The binder, a nanobody, covers a largely hydrophobic helical face of a DUF7793 domain-containing protein from a Sphingobacteriales bacterium, together with neighbouring loops and strands. All structures and binding effects described here come from computation rather than experiment.

Target sequence: MAKIFEDEFVQLSIEDNILHGLIYTEHMTLEDARKMVDSRLKALDGKTYPTFIDISRLKSITKEARDYLAEGKAIENLSATAFYANSAVSNLVASFFLSYSKPNLPTKVFSDKNEALLWLKQQNNH

Starting nanobody sequence: QVQLQESGGGLVQPGGSLRLSCAASGRISSTNPMSWFRQAPGKEREFVAVAGRGGGPTFYADSVQGRFTVSRDDAKNTVYLQMNSLKPEDTAVYYCAILDLIDGRPTPIYWGQGTQVTVSS

Computed backbone of the complex, before any changes:
Amino acid sequence: MAKIFEDEFVQLSIEDNILHGLIYTEHMTLEDARKMVDSRLKALDGKTYPTFIDISRLKSITKEARDYLAEGKAIENLSATAFYANSAVSNLVASFFLSYSKPNLPTKVFSDKNEALLWLKQQNNH
Amino acid sequence: QVQLQESGGGLVQPGGSLRLSCAASGRISSTNPMSWFRQAPGKEREFVAVAGRGGGPTFYADSVQGRFTVSRDDAKNTVYLQMNSLKPEDTAVYYCAILDLIDGRPTPIYWGQGTQVTVSS
Repeated sequence: MAKIFEDEFVQLSIEDNILHGLIYTEHMTLEDARKMVDSRLKALDGKTYPTFIDISRLKSITKEARDYLAEGKAIENLSATAFYANSAVSNLVASFFLSYSKPNLPTKVFSDKNEALLWLKQQNNH
Repeated sequence: QVQLQESGGGLVQPGGSLRLSCAASGRISSTNPMSWFRQAPGKEREFVAVAGRGGGPTFYADSVQGRFTVSRDDAKNTVYLQMNSLKPEDTAVYYCAILDLIDGRPTPIYWGQGTQVTVSS
């Protein structure tokens, strides 16, 4: 796993042509979301990946943040997103994101890391 | 304004099965997840399972994963909990809840009255 970026909000790495994000943030605001998106786009330099995002630490997301993350710049260079949520709270946050904001790309929530990665490989293989 | 009524509890032997139901009445947002919690005597209420509306994702506590299945009938506004391979430690009052985001946090906003499940030989 090759780390390509890290700050106080997120760690990004690439393994087997999958972008891995580990979200450190517990309470996602619009400001944090914008910084994370900018950092990802700069680090990827125009390349597109299926993306595995570990959100197990996430406890809340503002409406502005989830609406921002669902479309436009925030989904550029992502072919699909698998959220890994290994707690009730993080799973619910992801579920509300999918239900309320309806992200404009293939997106799914998993409580099992291997199932998430398998699903992403299926999206990548078309 | 929203009322939740659980049913299907009872006494069962270890290894047995029960199916809980929770019917919602009143005005419910079409997108709110429905969840099961449980409370054993002398313990805090703990999360068991959640089902999103309209085929949304499900999630289970580690202690019930592989044994319990949550499902939902949107037309009846009813959530179910199929409990298989029951153990004495599953003994609790089971509560249905409806969740929403309060200040961006998933929060139970309506609770049912509960139904007792007792697993004993």

Residues are numbered sequentially along each chain, without an antibody numbering scheme, and belong to the binder unless assigned to the target. Initially, P33, V50, L99, L101 and P106 cover the patch formed by target L92, V93, F96 and Y100. F59 lies against target N86 to A88, while D100 and G104 supply hydrogen bonds. Each mutant is compared with its parent, the best design up to that point.

## Mutant 1

V50→P with R105→Y is predicted to impair binding. In CDR2, V50 rests on target L92, whereas proline makes no lasting contact. In CDR3, Y105 keeps the arginine's contact with target S60, reaches K59 and hydrogen bonds to H27. However, P33, P57 and L101 lose target L92, V109 and Y100, respectively, so the gains at the edge may not repay looser central packing. The parent is kept.

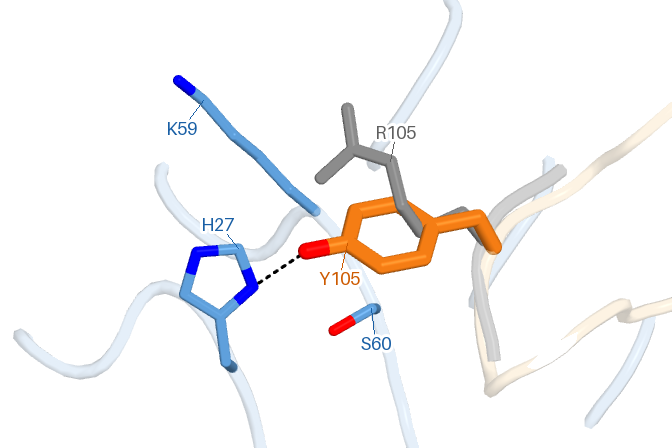
R105→Y beside target H27, K59 and S60, with the old side chain in gray, the new one in orange and target residues in blue. In every panel, a dashed line is a polar contact in that particular model; a bond that most other predictions lack is treated as absent in the text.

## Mutant 2

F59→Y with D103→H is expected to reduce affinity greatly. Y59 in CDR2 touches the same target residues as phenylalanine: N86, S87, A88, N91 and S111. Position 103 in CDR3 only grazes target S60, as either aspartate or histidine. The contacts do not explain the result, and neither replacement is retained.

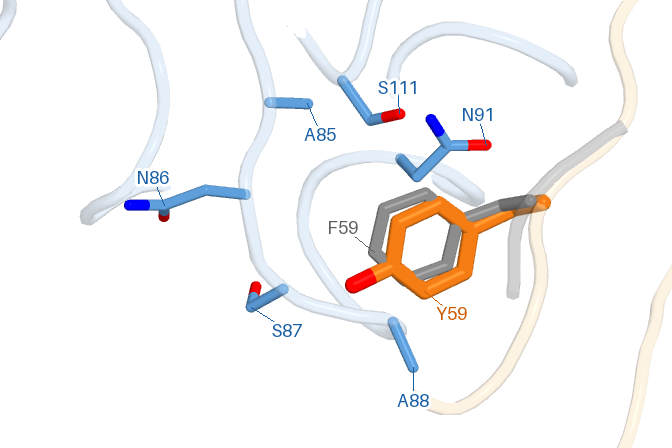
F59→Y beside target A85 to A88, N91 and S111.

## Mutant 3

R53→G with F59→Y is predicted to improve binding. R53 in CDR2 has no stable target contact, and glycine just brushes target S99. Y59 preserves the ring's packing and now hydrogen bonds to the backbone of target N86 and S87, a polar loop suited to a hydroxyl group. N32 also gains a hydrogen bond to target Y100. Since mutant 2 shares Y59, the difference points to harm from H103, help from G53, or both. This mutant becomes the parent.

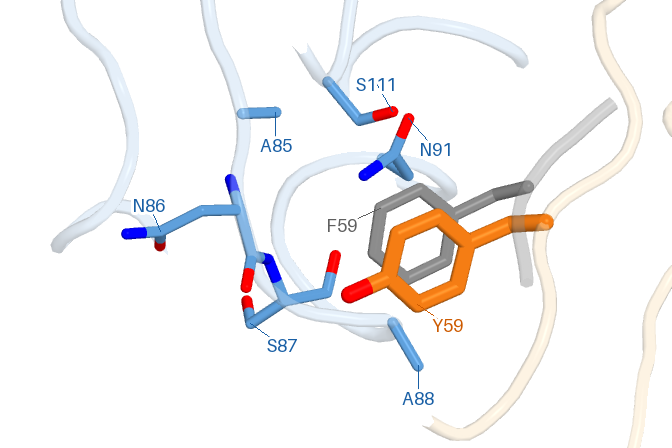
F59→Y with target A85 to A88, N91 and S111.

## Mutant 4

Combining P33→L and V50→M is predicted to be very harmful. P33 in CDR1 touches both target L92 and F96, but leucine reaches only F96. M50 stays on target L92, as valine does. Elsewhere, N32 loses its bond to target Y100, and P106 leaves target F96. The larger side chains may disturb a close fit against the helix, and both are discarded.

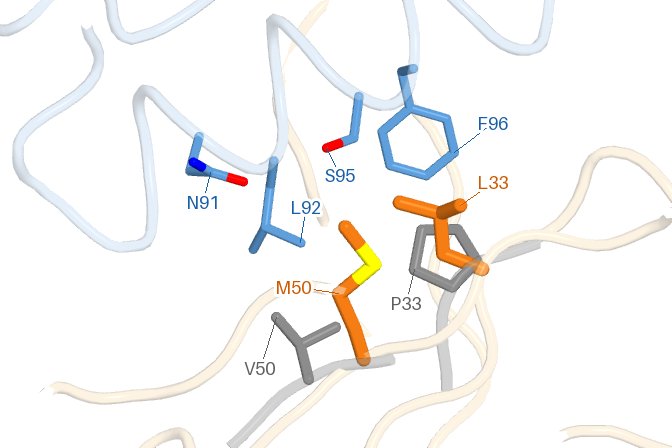
P33→L and V50→M near target N91, L92, S95 and F96.

## Mutant 5

N32→P with P106→I is predicted to impair binding severely. In the parent, N32 hydrogen bonds to target Y100, and P106 sits against target L92, V93 and F96. The mutant cannot be placed reliably on the target. Proline at 32 cannot donate a hydrogen bond, and moving a proline from CDR3 to CDR1 could reshape both loops. The parent stands.

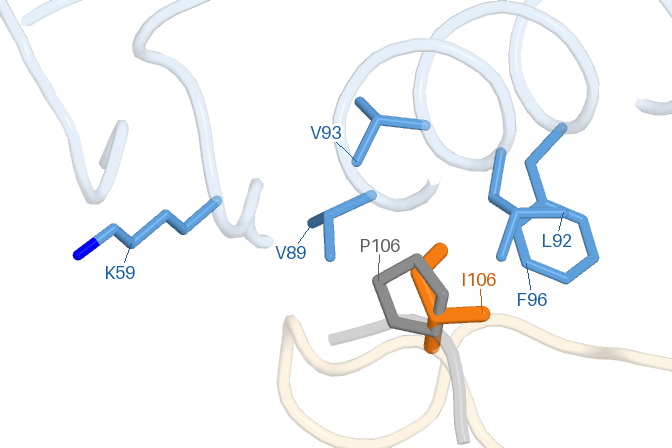
P106→I among target K59, V89, L92, V93 and F96.

## Mutant 6

A large drop in affinity is expected from L99→Q with L101→K. In the parent's CDR3, L99 contacts target L92, and L101 contacts target R66, F96 and Y100. No dependable binding arrangement emerges for the mutant. Both replacements bring polar groups to a hydrophobic surface, and lysine might also be repelled by target R66. Both leucines stay.

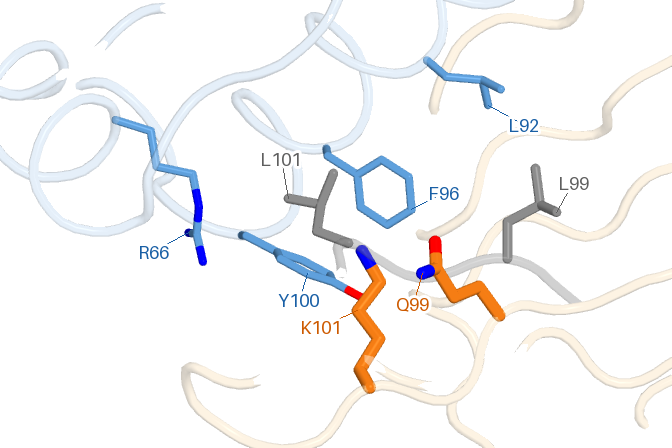
L99→Q and L101→K, overlaid on the parent's pose, near target R66, L92, F96 and Y100.

## Mutant 7

Y59→F with P106→F is predicted to be highly harmful. The first replacement removes the hydroxyl available to the backbone of target N86 and S87, and the second puts a bulky ring where proline meets target L92, V93 and F96. The mutant's position on the target is uncertain. Because the starting design accommodates F59, and mutant 5 also lacks P106, losing the proline is the likelier cause. The parent is unchanged.

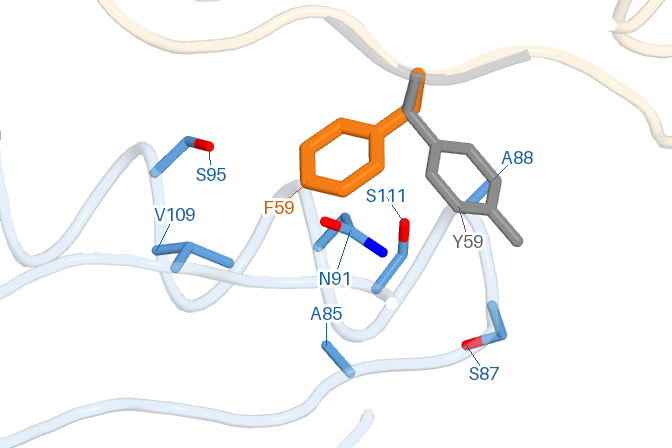
Y59→F, overlaid on the parent's pose, near target A85, S87, A88, N91 and S111.

## Mutant 8

P57→K with Y59→T is expected to reduce affinity sharply. P57 lies on target strand residue V109, whereas lysine only skims target S95. Threonine trades the tyrosine's broad packing and backbone hydrogen bonds for a faint contact with target N91, and N32 loses its bond to target Y100. A hydroxyl on so short a side chain probably cannot substitute for the ring's reach. Neither replacement is kept.

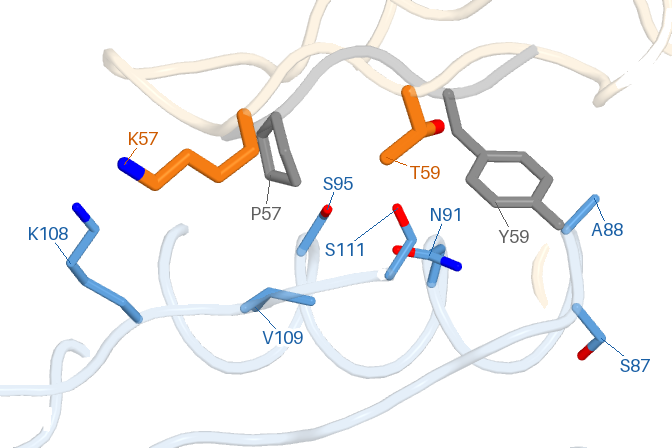
Y59→T and P57→K near target S87, A88, N91, S95, V109 and S111.

## Mutant 9

D100→M with G104→I is predicted to impair binding greatly. In the parent, D100 hydrogen bonds to target Y100, and G104 pairs backbone to backbone with target I61. The mutant has no reliable placement. Methionine is a poor hydrogen-bond acceptor, and branched isoleucine may forbid a backbone shape open to glycine. Either could be responsible, and the parent remains.

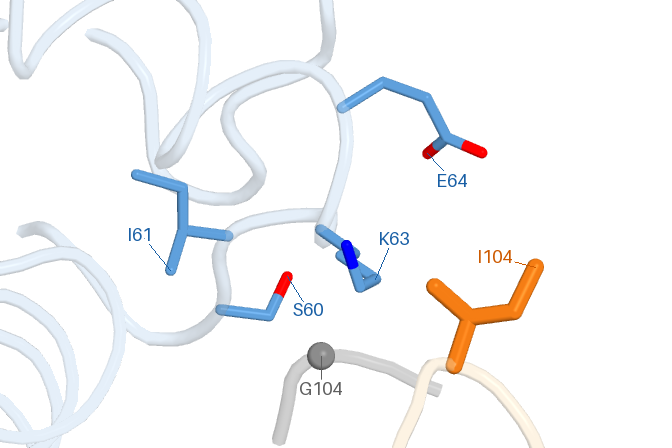
G104→I, overlaid on the parent's pose, beside target S60, I61, K63 and E64.

## Mutant 10

G54→T with L99→N is predicted to be harmless, though no help. Position 54 in CDR2 loses a marginal contact with target S99, and position 99 shifts from target L92 to F96. P106 gains target V89, while V50 loses target L92. A polar residue is thus tolerated at 99, which casts suspicion on K101 in mutant 6, although glutamine and asparagine need not behave alike. The parent is retained.

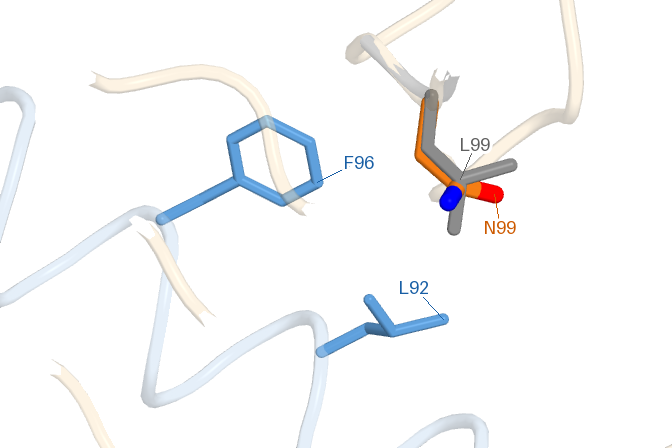
L99→N next to target L92 and F96.

## Mutant 11

For G56→K with G104→F, a steep loss of affinity is expected. G56 in CDR2 has no persistent target contact, whereas G104 makes the backbone bond to target I61. No trustworthy complex is obtained. As in mutant 9, a large side chain replaces G104, suggesting that this close approach needs glycine, though neither mutant tests that alone. Both glycines stay.

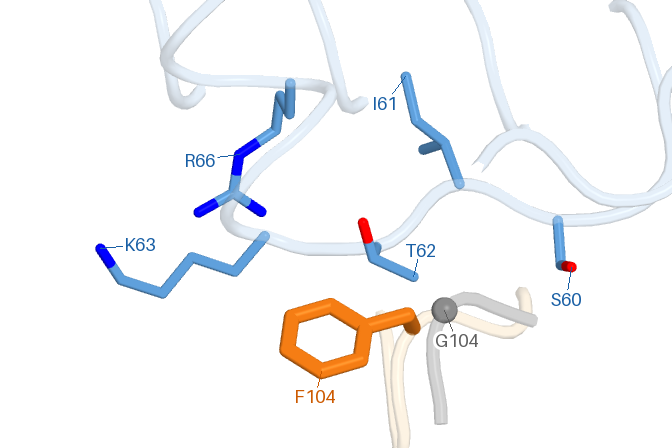
G104→F beside target S60 to K63 and R66.

## Mutant 12

G52→S with G56→R is expected to enhance affinity. Neither CDR2 glycine holds a contact with the target. Serine now lightly touches target N91, L92 and S95, and arginine lies against target S95 and L98, plausibly through its long aliphatic stem. P106 gains target V89, although T31 and N32 lose their interactions with target Y100 and L101 leaves target R66. Wider coverage of the helix appears to outweigh these losses, and both replacements enter the parent.

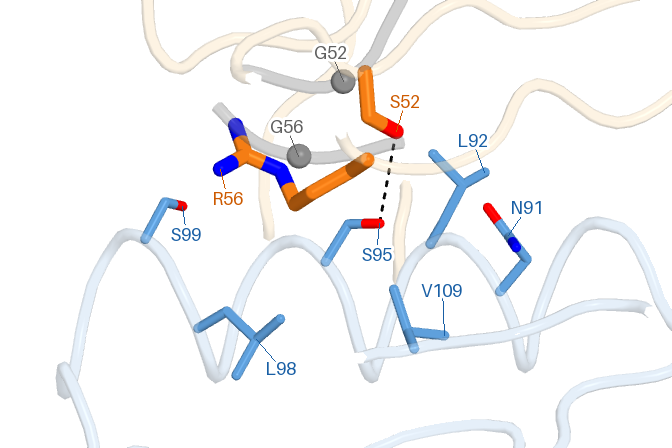
G56→R and G52→S along target N91, L92, S95, L98 and S99.

## Mutant 13

T31→I with P57→G leaves predicted binding essentially unchanged. Position 31 in CDR1 moves from target S99 to Y100, while glycine gives up the proline's contact with target V109. P106 regains target F96, and R56 loses target S95. These changes may cancel. P57 seems dispensable here, so mutant 8 more likely suffers from T59 or the added lysine. The parent is kept.

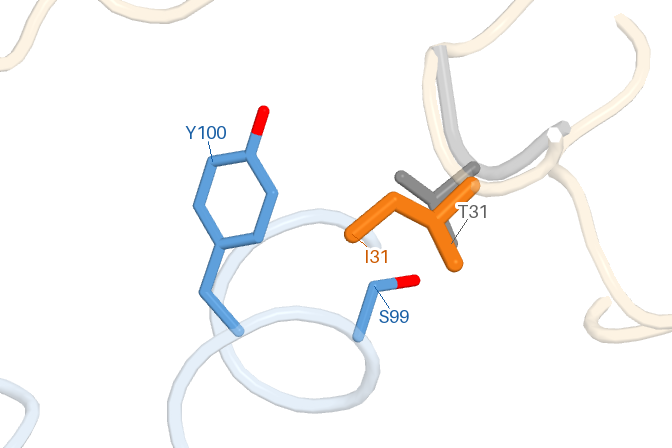
T31→I near target S99 and Y100.

## Mutant 14

N32→L with L99→Y is predicted to be helpful. The parent's N32 hardly reaches target Y100, but leucine packs against both F96 and Y100. Y99 keeps the contact with target L92 and adds F96. Fuller burial of the target's aromatic rings is a plausible explanation, though the two contributions cannot be separated.

Elsewhere, S52 gains a hydrogen bond to target N91, and P57 reaches target F110 and S111. T31 loses target S99, V50 loses target L92, and Y59 loses its bond to target N86. This mutant becomes the parent.

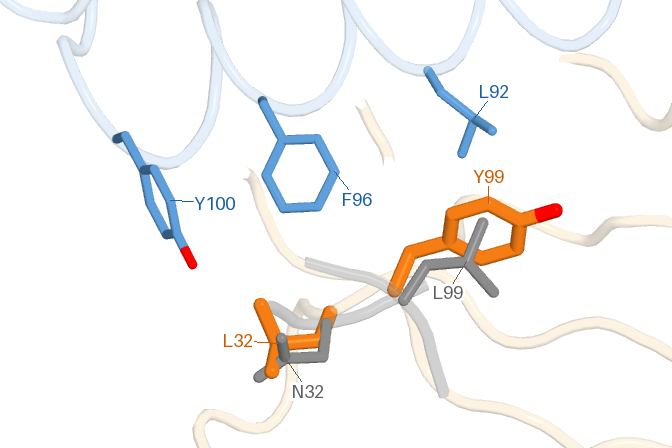
L99→Y and N32→L against target L92, F96 and Y100.

## Mutant 15

S52→E with R105→T is predicted to impair binding markedly. In the parent, S52 hydrogen bonds to target N91 and S95, and R105 rests on target S60. The mutant's docking is unresolved. Glutamate may be too long and too costly to bury in the serine's place, although threonine could also contribute. Both replacements are dropped.

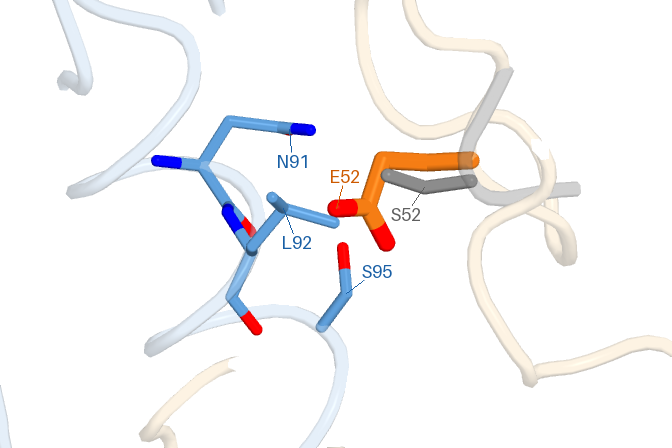
S52→E, overlaid on the parent's pose, beside target N91, L92 and S95.

## The resulting design

Mutant 14 is the best design overall, with a confidently modelled interface and much better predicted binding than the starting nanobody. It carries N32→L, G52→S, R53→G, G56→R, F59→Y and L99→Y.

Final sequence: QVQLQESGGGLVQPGGSLRLSCAASGRISSTLPMSWFRQAPGKEREFVAVASGGGRPTYYADSVQGRFTVSRDDAKNTVYLQMNSLKPEDTAVYYCAIYDLIDGRPTPIYWGQGTQVTVSS

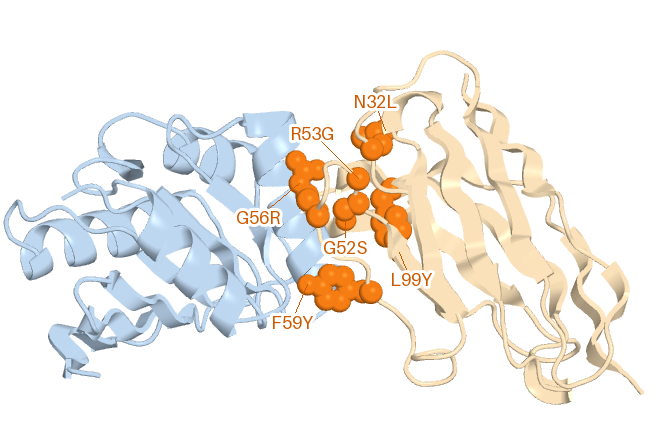
The final complex, with the target in pale blue, the binder in pale orange and side chains that differ from the start as orange spheres.

The predictions favor close-fitting nonpolar or aromatic side chains over target L92, V93, F96 and Y100, supplied by L32, P33, Y99, L101 and P106. Around this patch, they favor a small hydrogen-bonding residue at 52 for target N91 and S95, and a long side chain such as arginine at 56. Position 59 suits an aromatic ring, with tyrosine finally bonding to the backbone of target A85. D100 and G104 are best preserved for their bonds to target Y100 and I61, whereas positions 31, 54 and 57 appear more permissive.

The predictions argue against bulk at 104, replacing P33 or P106, shortening Y59, and charged residues at 52 or 101. Because every mutant carries two replacements, each of these preferences remains an inference.